A minibinder against 4-carboxymuconolactone decarboxylase

The binder covers a surface near the N-terminus of 4-carboxymuconolactone decarboxylase, made up of the chain's opening loop, helical stretches rich in charged side chains, and a short connecting loop.

Target sequence: MSKTPLDGEQVRREVMGDAYVDRALGNTTAFTQPLQDYLNEHAWGGVWNREGLERKTRSLITLAALTALKCPQELKGHVRGALNNGCTVEEIRETLLHCAAYAGAPAAIDAFRAAQEIIDEYQQKS

Starting design, a helical minibinder of 91 residues: SDDDDLTEEERARYRREMEAYLRRLRRLAARLGPLARGGSPRVRRIYRYLQSVIRSLRRQLRRGEHLRNLAAKFRRKADYFEEALAEEEAQ

Predicted starting complex, target first:
């Protein structure tokens, strides 16, 4: 058993990448600091850090939730995280398509548009 | 978590404190590095994370904002990695 559990920032860096986390922490203000502390402790440290689901599976679930909530800015970040975390473009496509059936076509269309931007950027670097 | 009430002397003290913690973190990295080269995947993950934290804290210190809260973060990170290193050295 691990003696010292991973703290939330470590989990966040492993999933989303160092560059993403460096920007998030570097952009933090006095107004936003409590939100960043909450996200690191509870989302990353409390949920993402749990066994029971693989991290790539958690990424796909997150994309589905953000699609249903119509949060395209957060969706873009998590598409990068999903790719970083081992999800394929096909897995992302199928996840967003599934959302059309359950969260509605307009939400899925917005999610596809946002995801396409990130996938295009990712493929340009290859 | 508000720097508006800090005097320049208090700001300088927080900066010196954070620089001292950063030196501690660098010394921990120097000790952890050999263990990571010969160690388990867990040790290598901790070492990579420590290097990332050092880089991130240096950038935040250069910005010079939120010093009271930032100093508390430096302390928590130093304590975390000291405990992690002690666990690895006891193995």
């Amino acid at each position: 058993m691990s003696k010292t559990p991973l703290d939330g920032e470590q989990v966040r860096r492993e999933v989303m990448g160092d560059a993403y986390v460096d920007r998030a922490l570097g952009n933090t203000t006095a107004f936003t600091q409590p939100l960043q502390d909450y996200l690191n402790e509870h989302a990353w440290g409390g949920v993402w850090n749990r066994e029971g689901l693989e991290r790539k599976t958690r990424s796909l679930i997150t994309l589905a939730a953000l699609t249903a909530l119509k949060c395209p800015q957060e969706l873009k970040g998590h598409v990068r995280g999903a790719l970083n975390n081992g999800c394929t473009v096909e897995e992302i496509r199928e996840t967003l398509l599934h959302c059309a059936a359950y969260a509605g076509a307009p939400a899925a269309i917005d999610a596809f548009r946002a995801a396409q931007e990130i996938i295009d950027e990712y493929q340009q670097k290859s | 978590s508000d720097d508006d009430d800090l005097t320049e002397e208090e700001r300088a003290r927080y900066r010196r404190e954070m620089e001292a913690y950063l030196r501690r973190l660098r010394r921990l990295a120097a000790r952890l590095g050999p263990l990571a080269r010969g160690g388990s995947p867990r040790v290598r993950r901790i070492y990579r994370y420590l290097q990332s934290v050092i880089r991130s804290l240096r950038r935040q210190l250069r910005r010079g904002e939120h010093l009271r809260n930032l100093a508390a973060k430096f302390r928590r990170k130093a304590d975390y990695f000291e405990e992690a290193l002690a666990e690895e050295e006891a193995q």

Structures and binding effects alike are computed, not measured, and may be mistaken. Each candidate is made from and compared with the baseline, the best design so far.

1. What does Y80Q do in the binder's third helix? Prediction: The candidate ranks far worse. Tyr80 rests against target Thr4 and hydrogen-bonds to target Gln10. Glutamine can also form hydrogen bonds but lacks the broad ring, which may be what matters. The candidate cannot be placed reliably on the target, so its contacts are unknown.

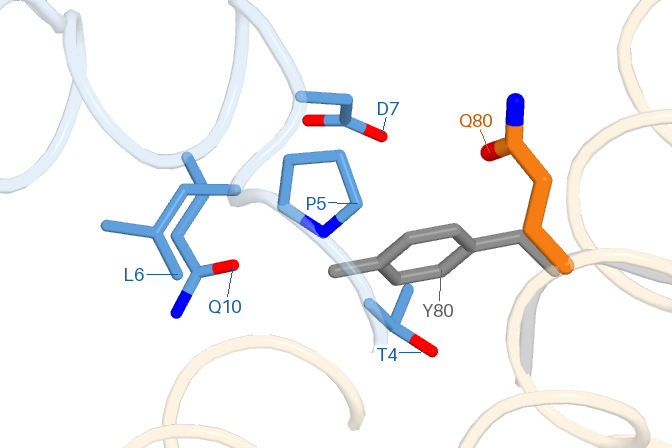
Y80Q laid onto the baseline pose near target Thr4 and Gln10, with the old side chain gray, the new one orange and target residues blue. Dashes in these pictures mark polar contacts in a single prediction; only those that persist from model to model count as bonds in the text.

2. What if S52W and S56W, in the second helix, come together with Y80M? Prediction: The effect is strongly negative. Ser52 touches target Arg13 and hydrogen-bonds to target Asp18, while Ser56 only grazes the target. Tryptophans might crowd these sites, but Tyr80 is also gone and the pose is uncertain, so no single replacement can be blamed.

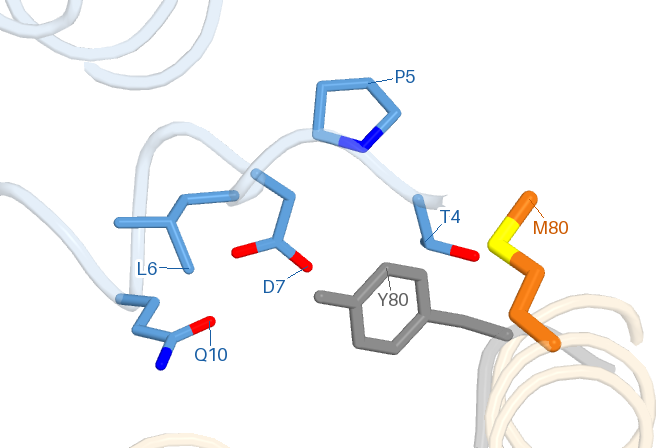
Y80M laid onto the baseline pose near target Thr4 and Gln10.

3. How does S52D fare alone? Prediction: This candidate is much less likely to bind, by the model, and has no dependable pose. Aspartate puts a negative charge where serine hydrogen-bonds to target Asp18. Repulsion plausibly outweighs any attraction to target Arg13.

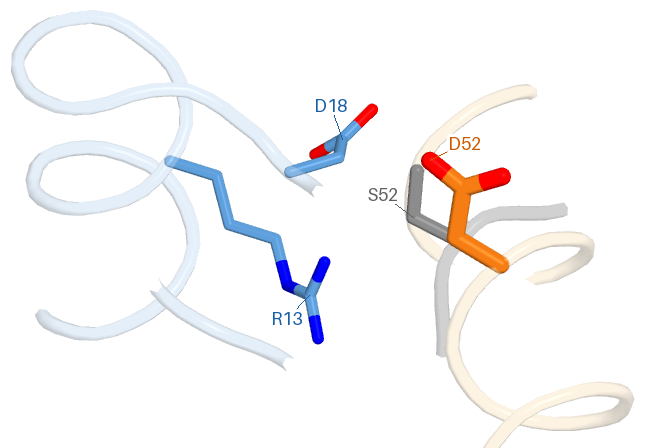
S52D with target Arg13 and Asp18.

4. What follows from K77L in the third helix? Prediction: It ranks far below the baseline. Lys77 forms salt bridges with target Asp7 and Glu9. Leucine cannot pair with these acids, which probably explains why no convincing complex emerges.

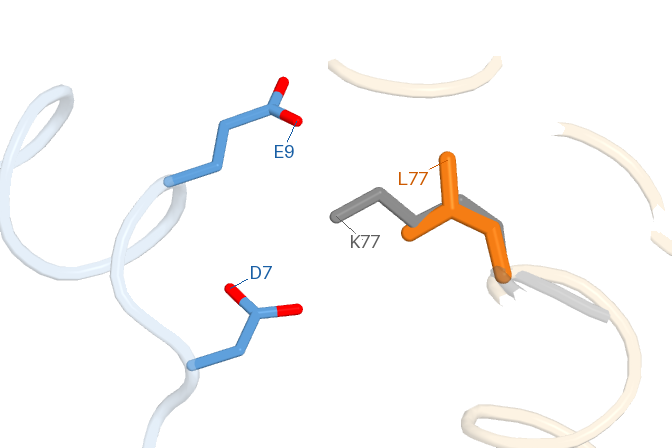
K77L laid onto the baseline pose beside target Asp7 and Glu9.

5. How does the second helix respond to Y49H? Prediction: The effect is large and negative. Tyr49 hydrogen-bonds to target Asp7 and lies against Asp7, Glu9, Gln10 and Arg13. Histidine's smaller ring may be unable to span that patch, though the candidate's pose is too uncertain to show this.

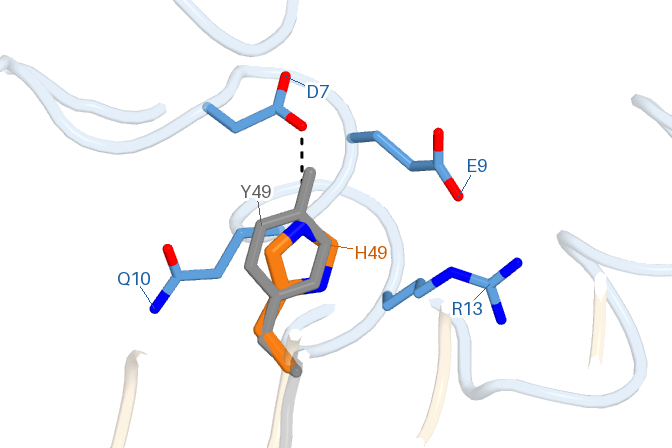
Y49H with target Asp7, Glu9, Gln10 and Arg13.

6. What about S56G, Y80M and E87M together? Prediction: Binding becomes far less likely, by the model, and no trustworthy pose is found. Glu87, in the third helix, touches target Lys3 and hydrogen-bonds to target Thr4, backbone included. Methionine is poorly suited to those bonds, Tyr80's ring is removed, and glycine can loosen a helix. Any of these could contribute.

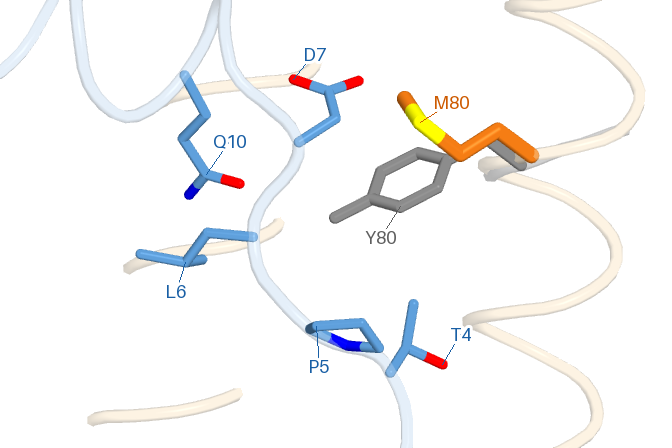
Y80M, from this combination, laid onto the baseline pose near target Thr4 and Gln10.

7. Where does Y49E leave the design? Prediction: It ranks much worse, with its placement unresolved. Glutamate gives up tyrosine's flat contact surface and brings a negative charge toward target Asp7 and Glu9, probably a poor exchange even with target Arg13 nearby.

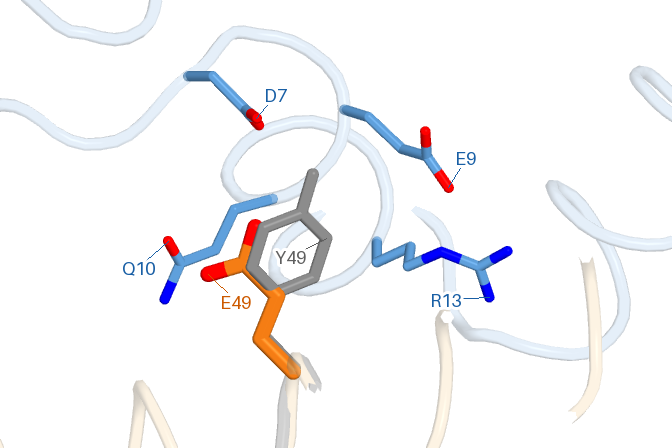
Y49E laid onto the baseline pose near target Asp7, Glu9, Gln10 and Arg13.

8. What does R45M do in the second helix? Prediction: The effect is negative. Arg45 forms a salt bridge with target Glu14 but also sits near the like charge of target Arg55. Neutral methionine removes both interactions and leaves the pose in doubt, suggesting that the bridge is worth more than the repulsion costs.

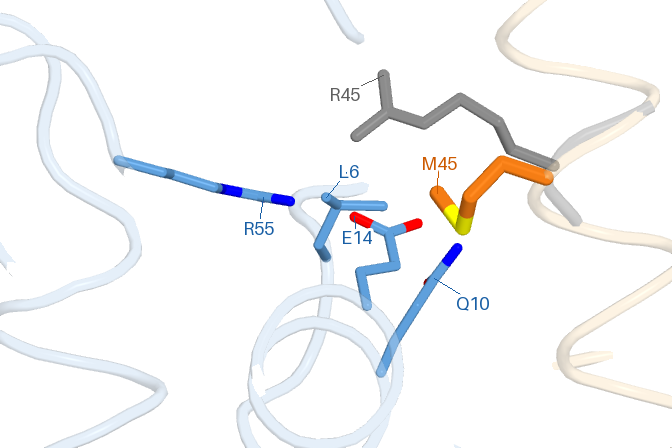
R45M laid onto the baseline pose near target Glu14 and Arg55.

9. And Y80M by itself? Prediction: The candidate ranks far worse and lacks a reliable pose. This replacement alone is enough for a large loss, so candidates 2 and 6 say little about their other replacements. Neither polar glutamine nor nonpolar methionine stands in for Tyr80 at target Thr4 and Gln10, suggesting a need for its ring, its hydroxyl or both.

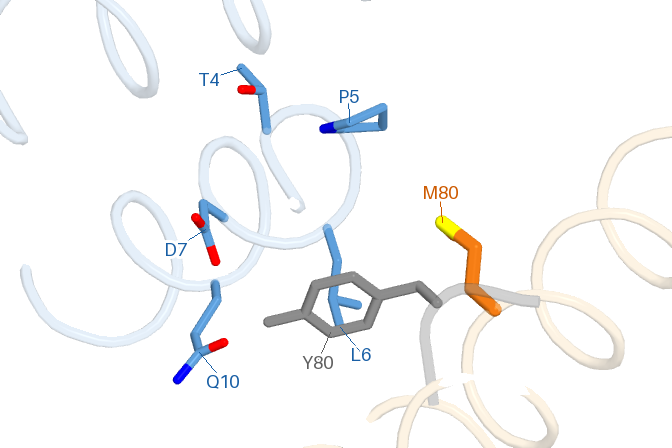
Y80M with target Thr4 and Gln10.

10. How does Y49L compare? Prediction: It is much less likely to bind, by the model, and its position on the target is unclear. Leucine offers nonpolar bulk but no hydrogen bond to target Asp7. Taken with histidine and glutamate, it suggests that this site favors tyrosine's combination of reach, flat surface and hydroxyl.

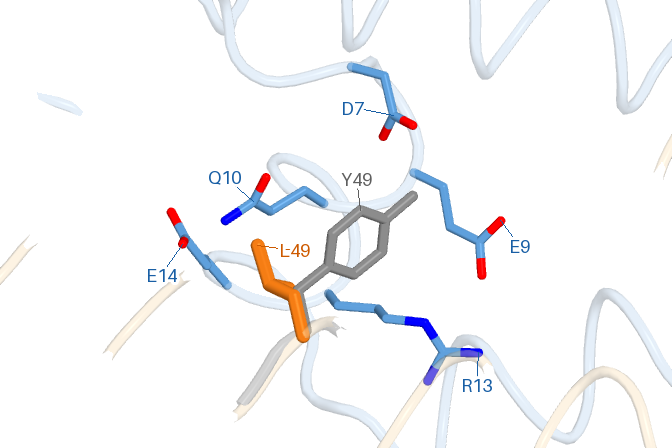
Y49L laid onto the baseline pose near target Asp7, Glu9, Gln10 and Arg13.

11. What happens with L50A in the second helix? Prediction: The effect is strongly positive, and this candidate becomes the baseline. Neither leucine nor alanine makes lasting contact with the target here. Elsewhere, binder Arg42 gains a hydrogen bond to the backbone of target Thr4. The smaller side chain may let the helices settle differently, but the contacts do not explain so large a gain.

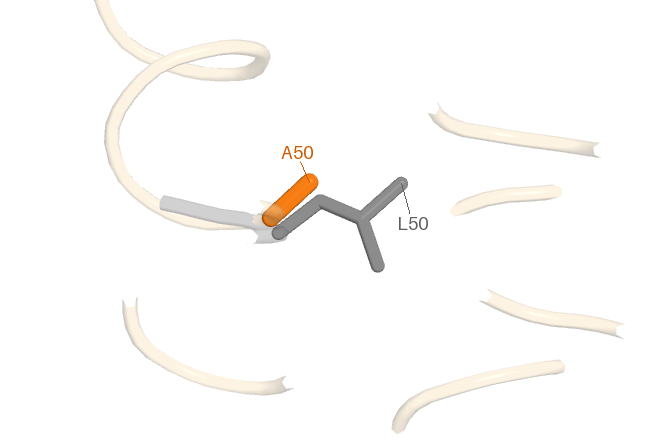
L50A, with no target residue close enough to be drawn.

12. What does S52M do on this baseline? Prediction: It ranks far worse. Methionine leans on target Arg13 and Asp18 but loses serine's hydrogen bond to Asp18. Binder Arg55 also loses its salt bridge with target Asp22, though it escapes the like charge of Arg13, and binder Arg63 loses its bond to the backbone of target Gly26. The longer side chain may displace the helix.

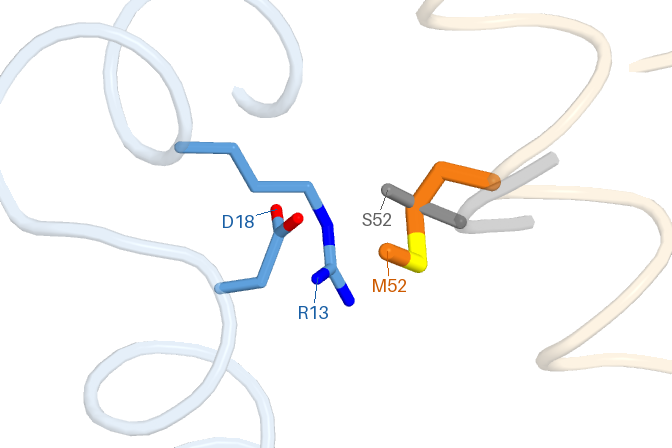
S52M with target Arg13 and Asp18.

13. What comes of K73H in the third helix? Prediction: The candidate ranks better and becomes the baseline. Lysine's salt bridge with target Glu9 gives way to a hydrogen bond, and the histidine also rests on target Leu25. A polar ring seems to suit this meeting of acidic and nonpolar surfaces. Nearby, binder Ser56 gains hydrogen bonds to target Arg13 and Asp22, and binder Gln60 to the Asp22 backbone. Binder Ser52 and Arg55 move away from Arg13, and Arg55's bridge with Asp22 is lost.

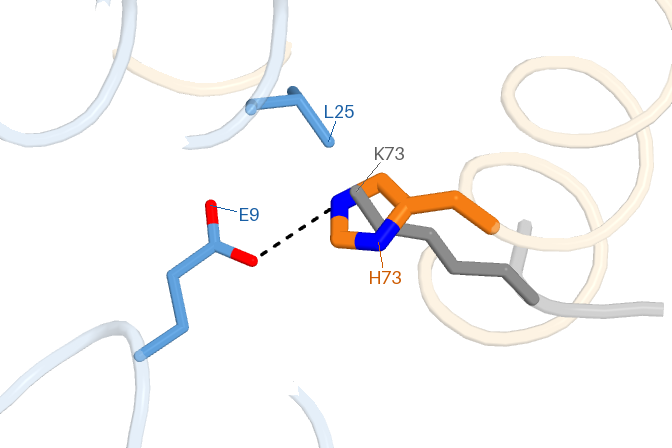
K73H with target Glu9 and Leu25.

14. What results from combining Q60F, H66N and N69V, around the loop between the second and third helices? Prediction: This candidate is more likely to bind, by the model, and all three replacements are carried forward. Phe60 trades glutamine's backbone hydrogen bond for close contact with target Asp22, Leu25 and Gly26. His66 and Asn69 only skim the target in the preceding baseline, whereas Asn66 hydrogen-bonds to the backbone of target Leu25, Gly26 and Thr28, and Val69 sits against target Thr28 and Thr29. Binder Asp2 gains contact with target Thr29 and Ala30, while binder Arg63 leaves Gly26 and Ser56 loses its bond to Arg13. A closer fit to the target's loop is plausible, but the credit cannot be divided.

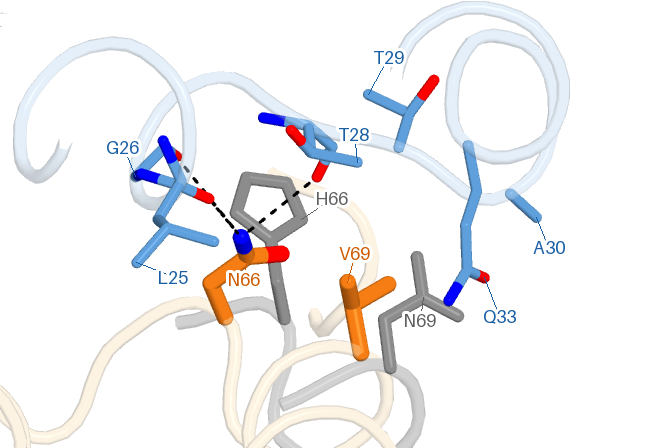
N69V and H66N with target Leu25, Gly26, Thr28 and Thr29.

15. How is S52H received? Prediction: The effect is negative. Histidine keeps the hydrogen bond to target Asp18 and presses against that residue, but binder Arg55 loses the salt bridge it now makes with Asp18. Together with the aspartate and methionine results, this suggests that position 52 is best kept small, neutral and polar.

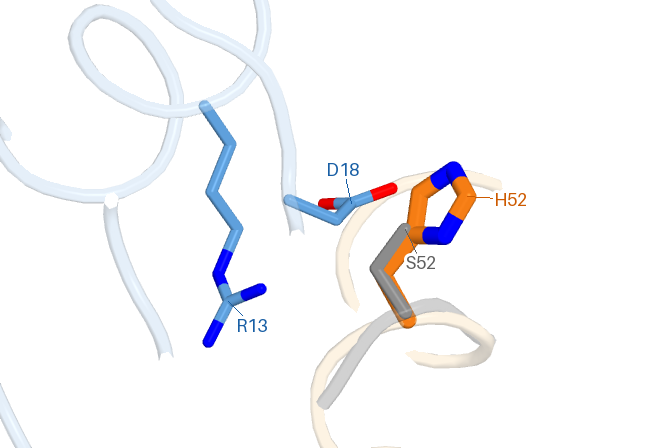
S52H with target Arg13 and Asp18.

16. What does D2E do in the binder's opening loop? Prediction: The ranking is about the same, and the baseline stays. Asp2 touches target Thr29 and hydrogen-bonds to the backbone of target Ala30, while the longer glutamate simply rests against Ala30. That bond appears dispensable.

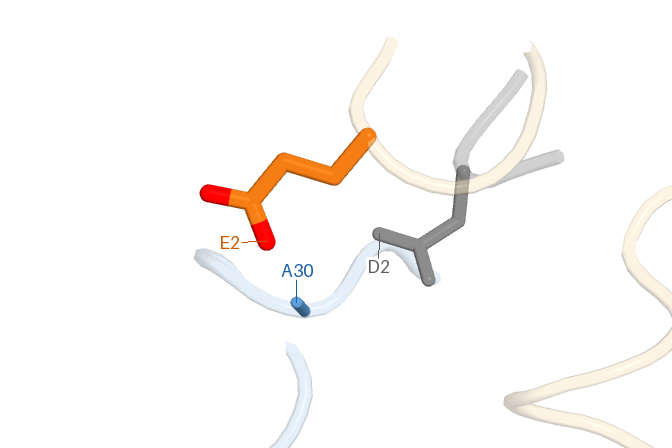
D2E beside target Ala30, with the earlier binder laid onto the new pose.

17. What about R76K in the third helix? Prediction: The effect is roughly neutral, and the replacement is not kept. Arg76 only brushes target Gln33 and Asp37, whereas lysine forms a salt bridge with Asp37. At the edge of the interface, competition from water may leave such a bridge worth little.

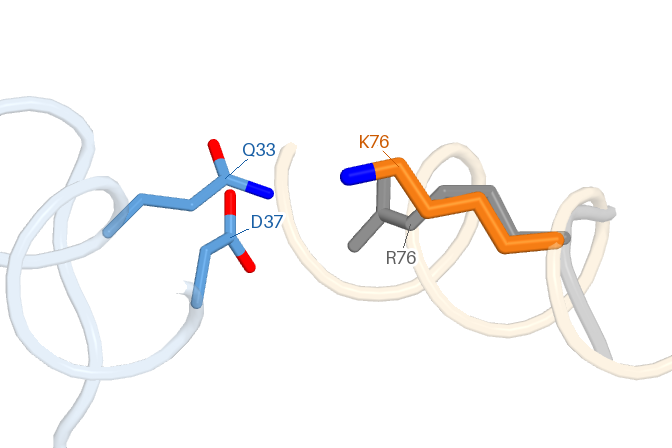
R76K with target Gln33 and Asp37.

The best design overall is candidate 14, carrying L50A, Q60F, H66N, N69V and K73H. It ranks far better than the start, and its predicted interface is confident.

Final sequence: SDDDDLTEEERARYRREMEAYLRRLRRLAARLGPLARGGSPRVRRIYRYAQSVIRSLRRFLRRGENLRVLAAHFRRKADYFEEALAEEEAQ

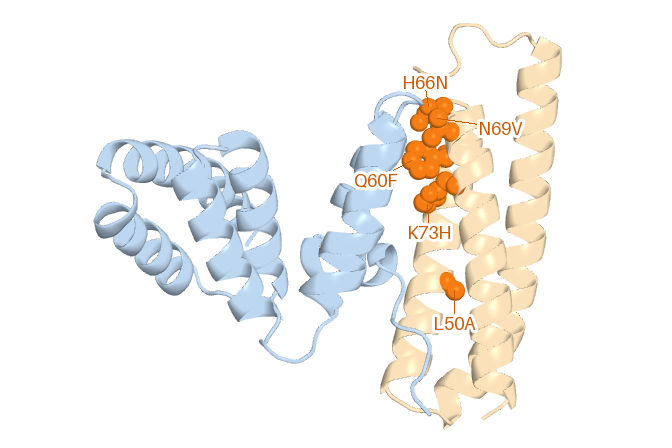
The final complex, with the target pale blue, the binder pale orange and side chains that differ from the start as orange spheres.

What does this target want from a binder? At its N-terminal end, the predictions favor tyrosines at binder positions 49 and 80, both against target Asp7 in the final model. They favor positive charges at 77, for target Asp7 and Glu9, and at 45, for target Glu14. Binder Arg42 and Glu87 also hydrogen-bond to target Thr4, though neither is tested alone.

Farther along, the predictions favor a small serine at 52 facing target Asp18, and histidine at 73 between target Glu9 and Leu25. Around target Leu25 to Thr29, they favor Phe60, Asn66 and Val69 as a set, combining nonpolar contact with backbone hydrogen bonds. Away from direct contact, alanine is preferred to leucine at 50.

The predictions argue against giving up either tyrosine, neutralizing Arg45 or Lys77, or putting bulk or negative charge at 52. Conservative replacements at the outlying positions 2 and 76 are expected to change little.